# Designing a minibinder for a protein-tyrosine-phosphatase

The target is a protein-tyrosine-phosphatase from Gammaproteobacteria.

Target sequence: MRILMVCLGNICRSPSAEGVLRHKLKQAGLVDKVFVDSAGIGGWHEGDTPDKRAQKVAKNRGYDISGLGARQIQPDDFSSFDVILGMDHNNIKALKQMPQGSAVIDLFLNYAHAERTEMVDPYYGDMQDFDQMFDLLEVGCDAIIQRLKGQL

Starting binder sequence: MTEEQRKAYIEALKIANSAGEEDDYEKYKEALKSENPADAVAKLIFDQADKIGSKLAYIVAKAIIEAAIFDPEEALKNMKEKLREKGFEV

Predicted structure:
């Protein structure tokens, strides 16, 4: 199983989602069966590490995302990944405008909880918004792991 | 780049430029000629976040990327609404 997390710039939501899911996959003993990565709709942050606020909240919760580098989504990703998860409806709209492959495209929280709820972009906010993002990521990734256990 | 995209980029760039101390017209003009104008311009604006304010820089850069993907006029409208919400005059 190969999962790609996608947001606009690949510095806040999607690298945080990658880091949380990767950590929980290790805890569940699933790292040999499930691969997770992240990418951005835009390429403007190519090579950048995640937002420092995201890195700080992640570290405080026991996740290390400091080594991740931002990248733009590529055409090959649509066939190399089984599932591509956008964080908000604009991400989904952008993904569906690109050449399609075999990957299933879904909203992160819809894939996790069967709810059509967006992950709000925390960039405009403060540390509370980043903490709330990680709360949602943790609950969502727990649900994704349960879903994956039912499929594996 | 469509003419509607170009108009939206230019209007967004005027807002970013008015927040700066100097006219960056030549930098933006050069970025608009690049192979991927929206990404190039968005990067230039984001690189100036220390000078123009990080919230302003992100709002404008995001709007430019959205204008490249979606309806340019709607992206510009949404940018202005977000800027006003955050206390900027537009």

All structures and outcomes here are model predictions, and none has been tested experimentally.

## The binder's helices 3 and 4

Q: Is a candidate with the binder edits A42F and I65W worth synthesizing for tighter binding?

A: No, it is predicted to bind worse. The edits put large aromatic rings on helices 3 and 4. Neither this candidate nor the starting design docks convincingly, so contacts cannot explain the difference.

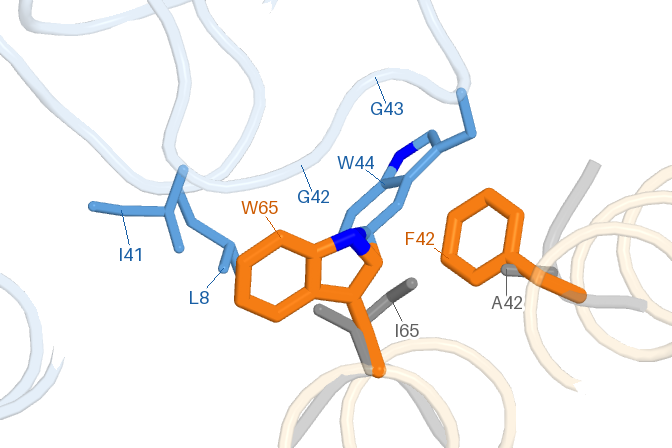
I65W and A42F near target Leu8, Ile41 and Trp44, with old side chains gray, new ones orange and target residues blue. These views use one predicted model apiece and draw its polar contacts as dashes; some don't hold up in repeat predictions, and the text doesn't count them.

Q: Might A42V with I65A be expected to bind more poorly?

A: Yes, poorer binding is expected. Position 42 gains a branched side chain and position 65 loses most of its bulk, again with no reliable placement to interpret. The starting design remains the parent sequence.

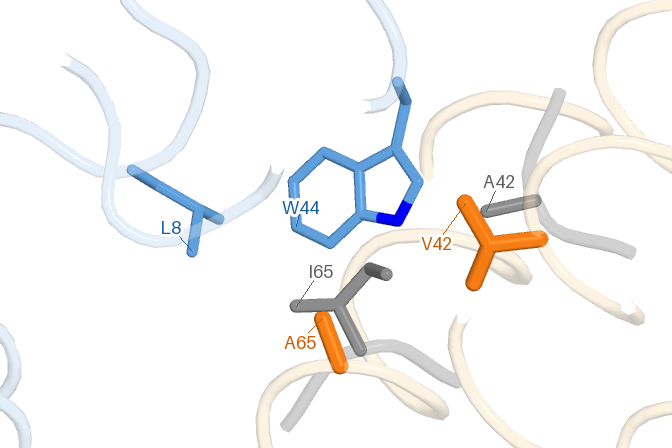
I65A and A42V with target Leu8 and Trp44.

Q: What do D39N and F46Y do to affinity?

A: They raise predicted affinity greatly, and a well-defined complex appears. On helix 3, binder Asn39 rests against target Gly43 and hydrogen-bonds to its backbone and to Gln72. Binder Tyr46 lies against target Trp44, His45 and Tyr123, hydrogen-bonding to the last. Each edit adds a hydrogen-bond donor, which may help anchor the helix, though their contributions cannot be separated. Both enter the parent sequence.

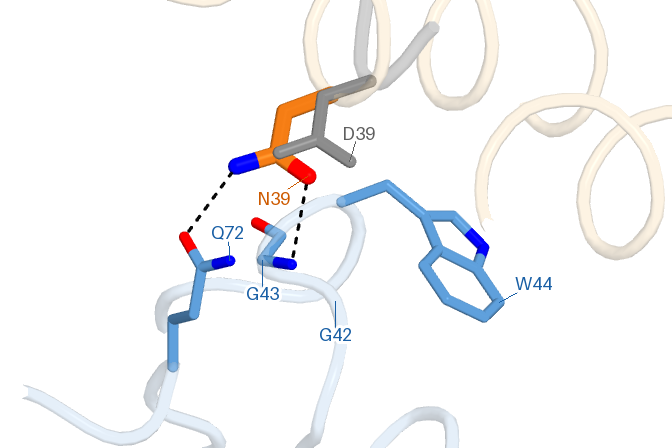
D39N with target Gly42, Gly43, Trp44 and Gln72.

## Helix 4 and the target surface from Leu8 to Gln97

Q: Is the K62S and F70M candidate worth making?

A: No, it is predicted to bind far worse. In the parent sequence, binder Lys62 leans on target Leu8, while binder Phe70 covers Lys93, Ala94 and Gln97 on a target helix. With a short serine and a flexible methionine in their places, the binder has no dependable docking position.

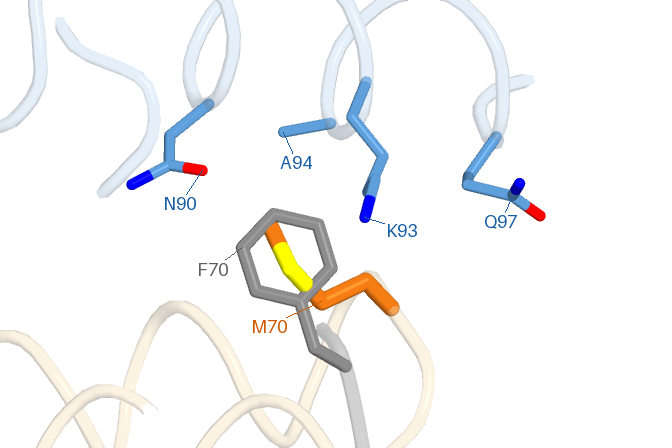
F70M with target Asn90, Lys93, Ala94 and Gln97.

Q: Might F70M alone be expected to weaken binding?

A: Yes, much poorer binding is expected. This edit is enough to lose the defined complex, even with binder Lys62 intact. Methionine is hydrophobic too, so the phenyl ring's flat, rigid shape probably matters against the target helix.

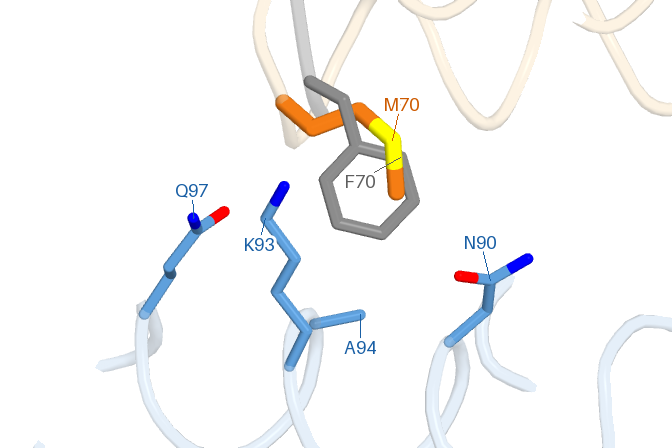
F70M as a single edit, beside target Asn90, Lys93, Ala94 and Gln97.

Q: What do I69T and F70N do to affinity?

A: They lower it in the prediction. Binder Ile69 touches target Ile41 and Ala94, whereas threonine reaches only Ile41. Asparagine at 70 keeps target Lys93 but gives up Ala94 and Gln97. Binder Ile65 picks up target Leu8, yet two smaller polar side chains apparently cover this patch less well.

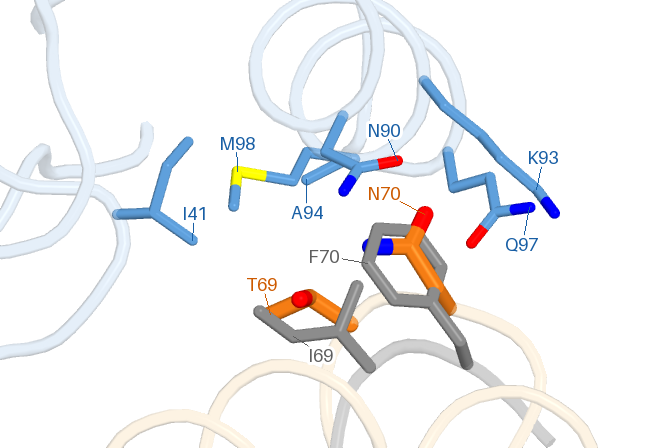
F70N and I69T with target residues including Ile41, Lys93, Ala94 and Gln97.

Q: Is I69A worth synthesizing for tighter binding?

A: Yes, it is predicted to bind far better. Binder Ala69 keeps target Ala94 and releases Ile41, while binder Ile65 gains both Ile41 and Leu8. Binder Phe70 trades target Gln97 for Asn90. Removing bulk plausibly lets helix 4 settle into a closer fit. I69A joins the parent sequence.

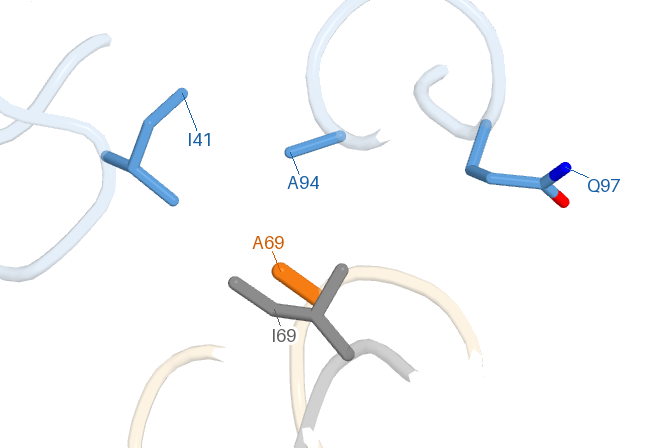
I69A with target Ile41, Ala94 and Gln97.

Q: Might K62Y with I65R be expected to bind more poorly?

A: Yes, a large loss is expected, and the docking becomes uncertain. In the parent sequence, binder Lys62 meets target Leu8, and binder Ile65 nestles among target Leu8, Ile41, Gly42 and Trp44. Arginine's charge probably suits that nonpolar site badly, although the bulky tyrosine may also contribute.

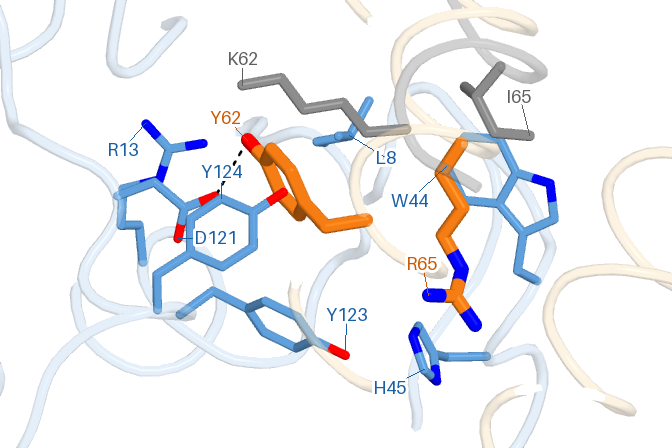
I65R and K62Y with target residues including Leu8, Trp44, Asp121 and Tyr124.

Q: What do I65Q and F70Y do to affinity?

A: They sharply lower predicted affinity, leaving no trustworthy complex. Glutamine brings a polar amide to binder Ile65's hydrophobic site. Tyrosine adds a hydroxyl to the ring that sits against target Asn90, Lys93 and Ala94. Burying either group without a partner could be costly, and either edit could be responsible.

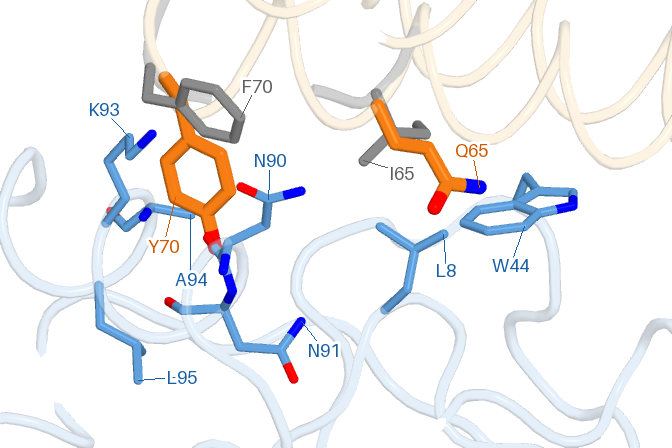
F70Y and I65Q, laid onto the parent sequence's pose, with target residues including Leu8, Trp44, Asn90 and Ala94.

Q: Is the N36Y and K62M candidate worth making?

A: No, it is predicted to bind far worse. Asn36, in a binder loop, grazes target Gln72, while tyrosine there finds no lasting partner. Binder Met62 keeps lysine's contact with target Leu8 and adds Tyr124. These contacts do not explain such a large drop, though losing the positive charge might matter.

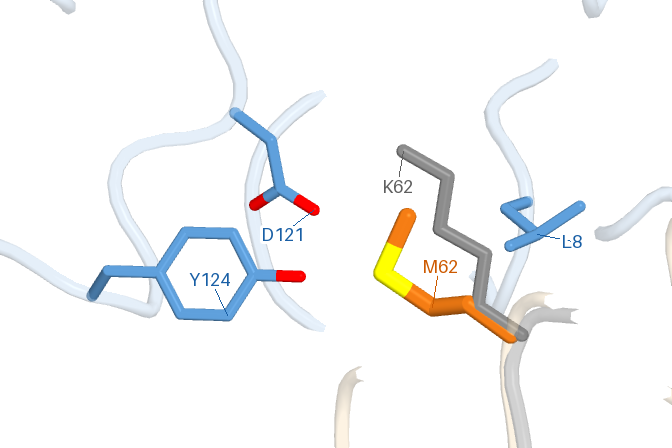
K62M with target Leu8, Asp121 and Tyr124.

## The target's Trp44 loop and Asn90

Q: Might Y46M with E66D be expected to weaken binding?

A: Yes, much weaker binding is expected, with no clear docking position. Methionine lacks the ring that binder Tyr46 sets against target Trp44, His45 and Tyr123, as well as its hydroxyl. Aspartate shortens binder Glu66, which only brushes target Leu8 and Asn90. The lost tyrosine seems the likelier cause, but it is not changed alone.

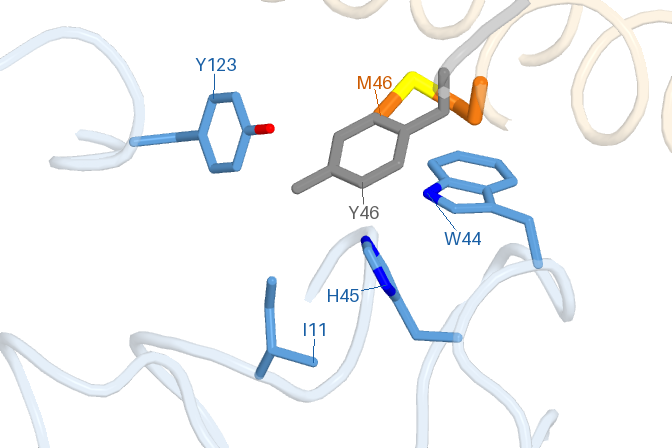
Y46M with target Ile11, Trp44, His45 and Tyr123.

Q: What do A42V and N78K do to affinity?

A: They lower it greatly in the model, and the binder's placement becomes unreliable. Binder Ala42 sits against target Trp44, where a branched valine may not fit. On helix 5, binder Asn78 makes only glancing contact with target Asn90, and lysine adds length and charge there. The two effects cannot be separated.

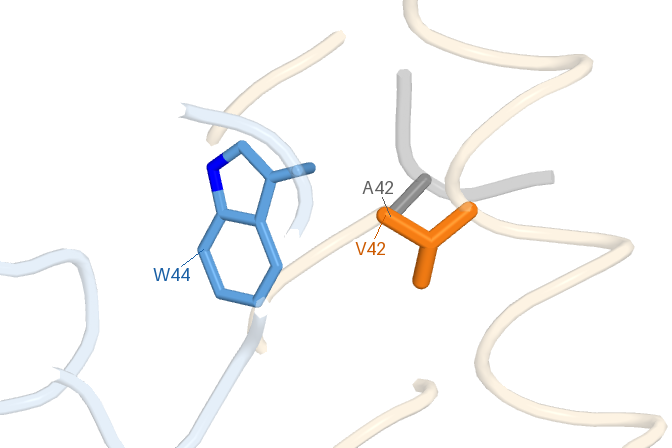
A42V with target Trp44.

Q: Is K43R with A61V worth synthesizing?

A: Yes, it is predicted to bind better. Binder Lys43 and Ala61 only skim target Trp44, whereas both replacements press against it. Arg43 also hydrogen-bonds to the Trp44 backbone and forms a salt bridge with target Asp48. Together these gains appear to outweigh binder Tyr46 losing its packing and hydrogen bond with target Tyr123. Both edits pass into the parent sequence.

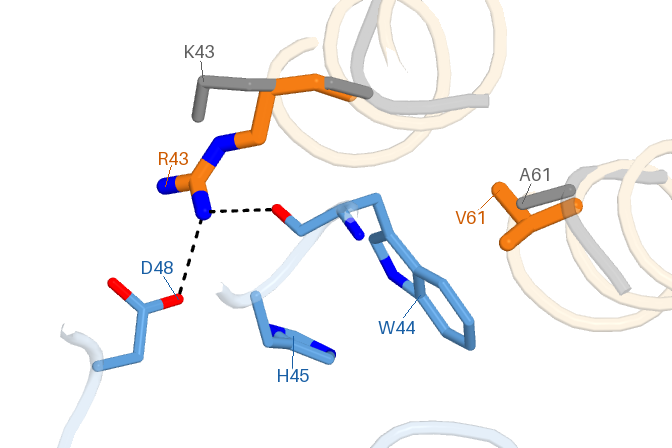
K43R and A61V with target Trp44, His45 and Asp48.

Q: Might S34A with E66Y be expected to bind more poorly?

A: No, predicted binding is similar. Binder loop position 34 has no persistent target contact either way. Binder Glu66 now hydrogen-bonds to target Asn90, while tyrosine instead bonds to Asn91 and touches Leu8, Asn90 and Ala94. Binder Lys62 gains a salt bridge to target Asp121, but binder Glu74 loses its packing against target Lys93. The changes seem to cancel, and the parent sequence stays.

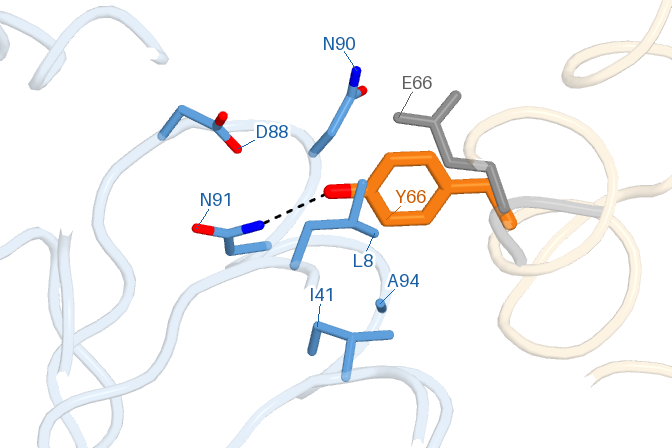
E66Y with target residues including Leu8, Asn90, Asn91 and Ala94.

Q: What do K51R and F70L do to affinity?

A: They lower predicted affinity greatly. Binder position 51, on helix 3, makes no lasting target contact with either side chain. Leucine at 70 touches the same target Asn90, Lys93 and Ala94 as phenylalanine, though binder Glu74 no longer rests against Lys93. The contacts explain little, but the drop fits a preference for the phenyl ring.

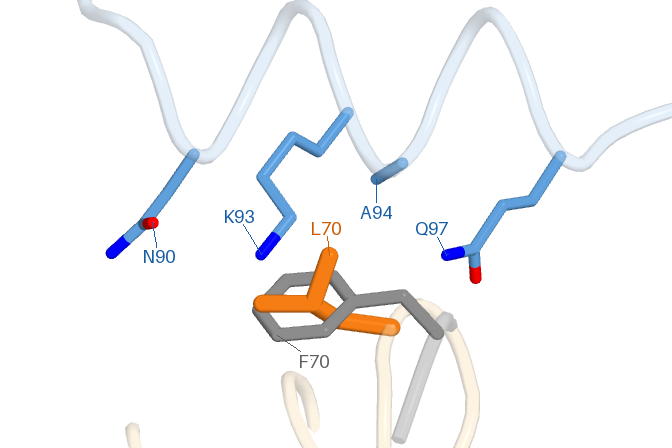
F70L with target Asn90, Lys93, Ala94 and Gln97.

## The whole interface

The best design carries D39N, K43R, F46Y, A61V and I69A. It docks confidently and is predicted to bind far better than the start.

Final binder sequence: MTEEQRKAYIEALKIANSAGEEDDYEKYKEALKSENPANAVARLIYDQADKIGSKLAYIVVKAIIEAAAFDPEEALKNMKEKLREKGFEV

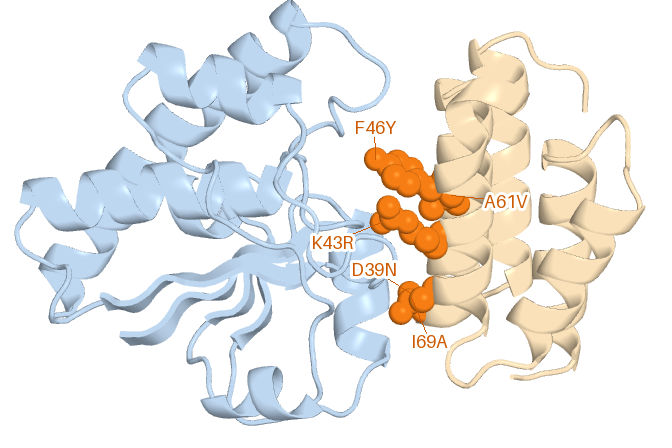
The final complex, with the target pale blue, the binder pale orange and side chains that differ from the start as orange spheres.

Around target Trp44, the predictions favor close packing from a small Ala42, an aromatic Tyr46 and nonpolar Val61 and Ile65, the last also reaching target Leu8 and Ile41. Alongside these, binder Asn39 and Arg43 supply hydrogen bonds to the loop backbone and polar links to target Gln72 and Asp48.

Against the target helix bearing Asn90, Lys93 and Ala94, the predictions favor a small alanine at binder position 69 and phenylalanine at 70, with Glu74 pairing with target Lys93. Position 66 appears to accept glutamate or tyrosine. Binder Lys62 meets target Leu8, and every candidate replacing it fares much worse. Binder Tyr58 hydrogen-bonds to target Asp121 and, with Lys55, Ile59, Lys82 and Lys86, surrounds target Tyr124, though no edit probes those positions.

The predictions argue most directly against isoleucine at 69 and methionine at 70. Evidence from paired edits also cautions against other replacements for Phe70, extra bulk at 42, polar or charged side chains at 65, and losing the ring at 46.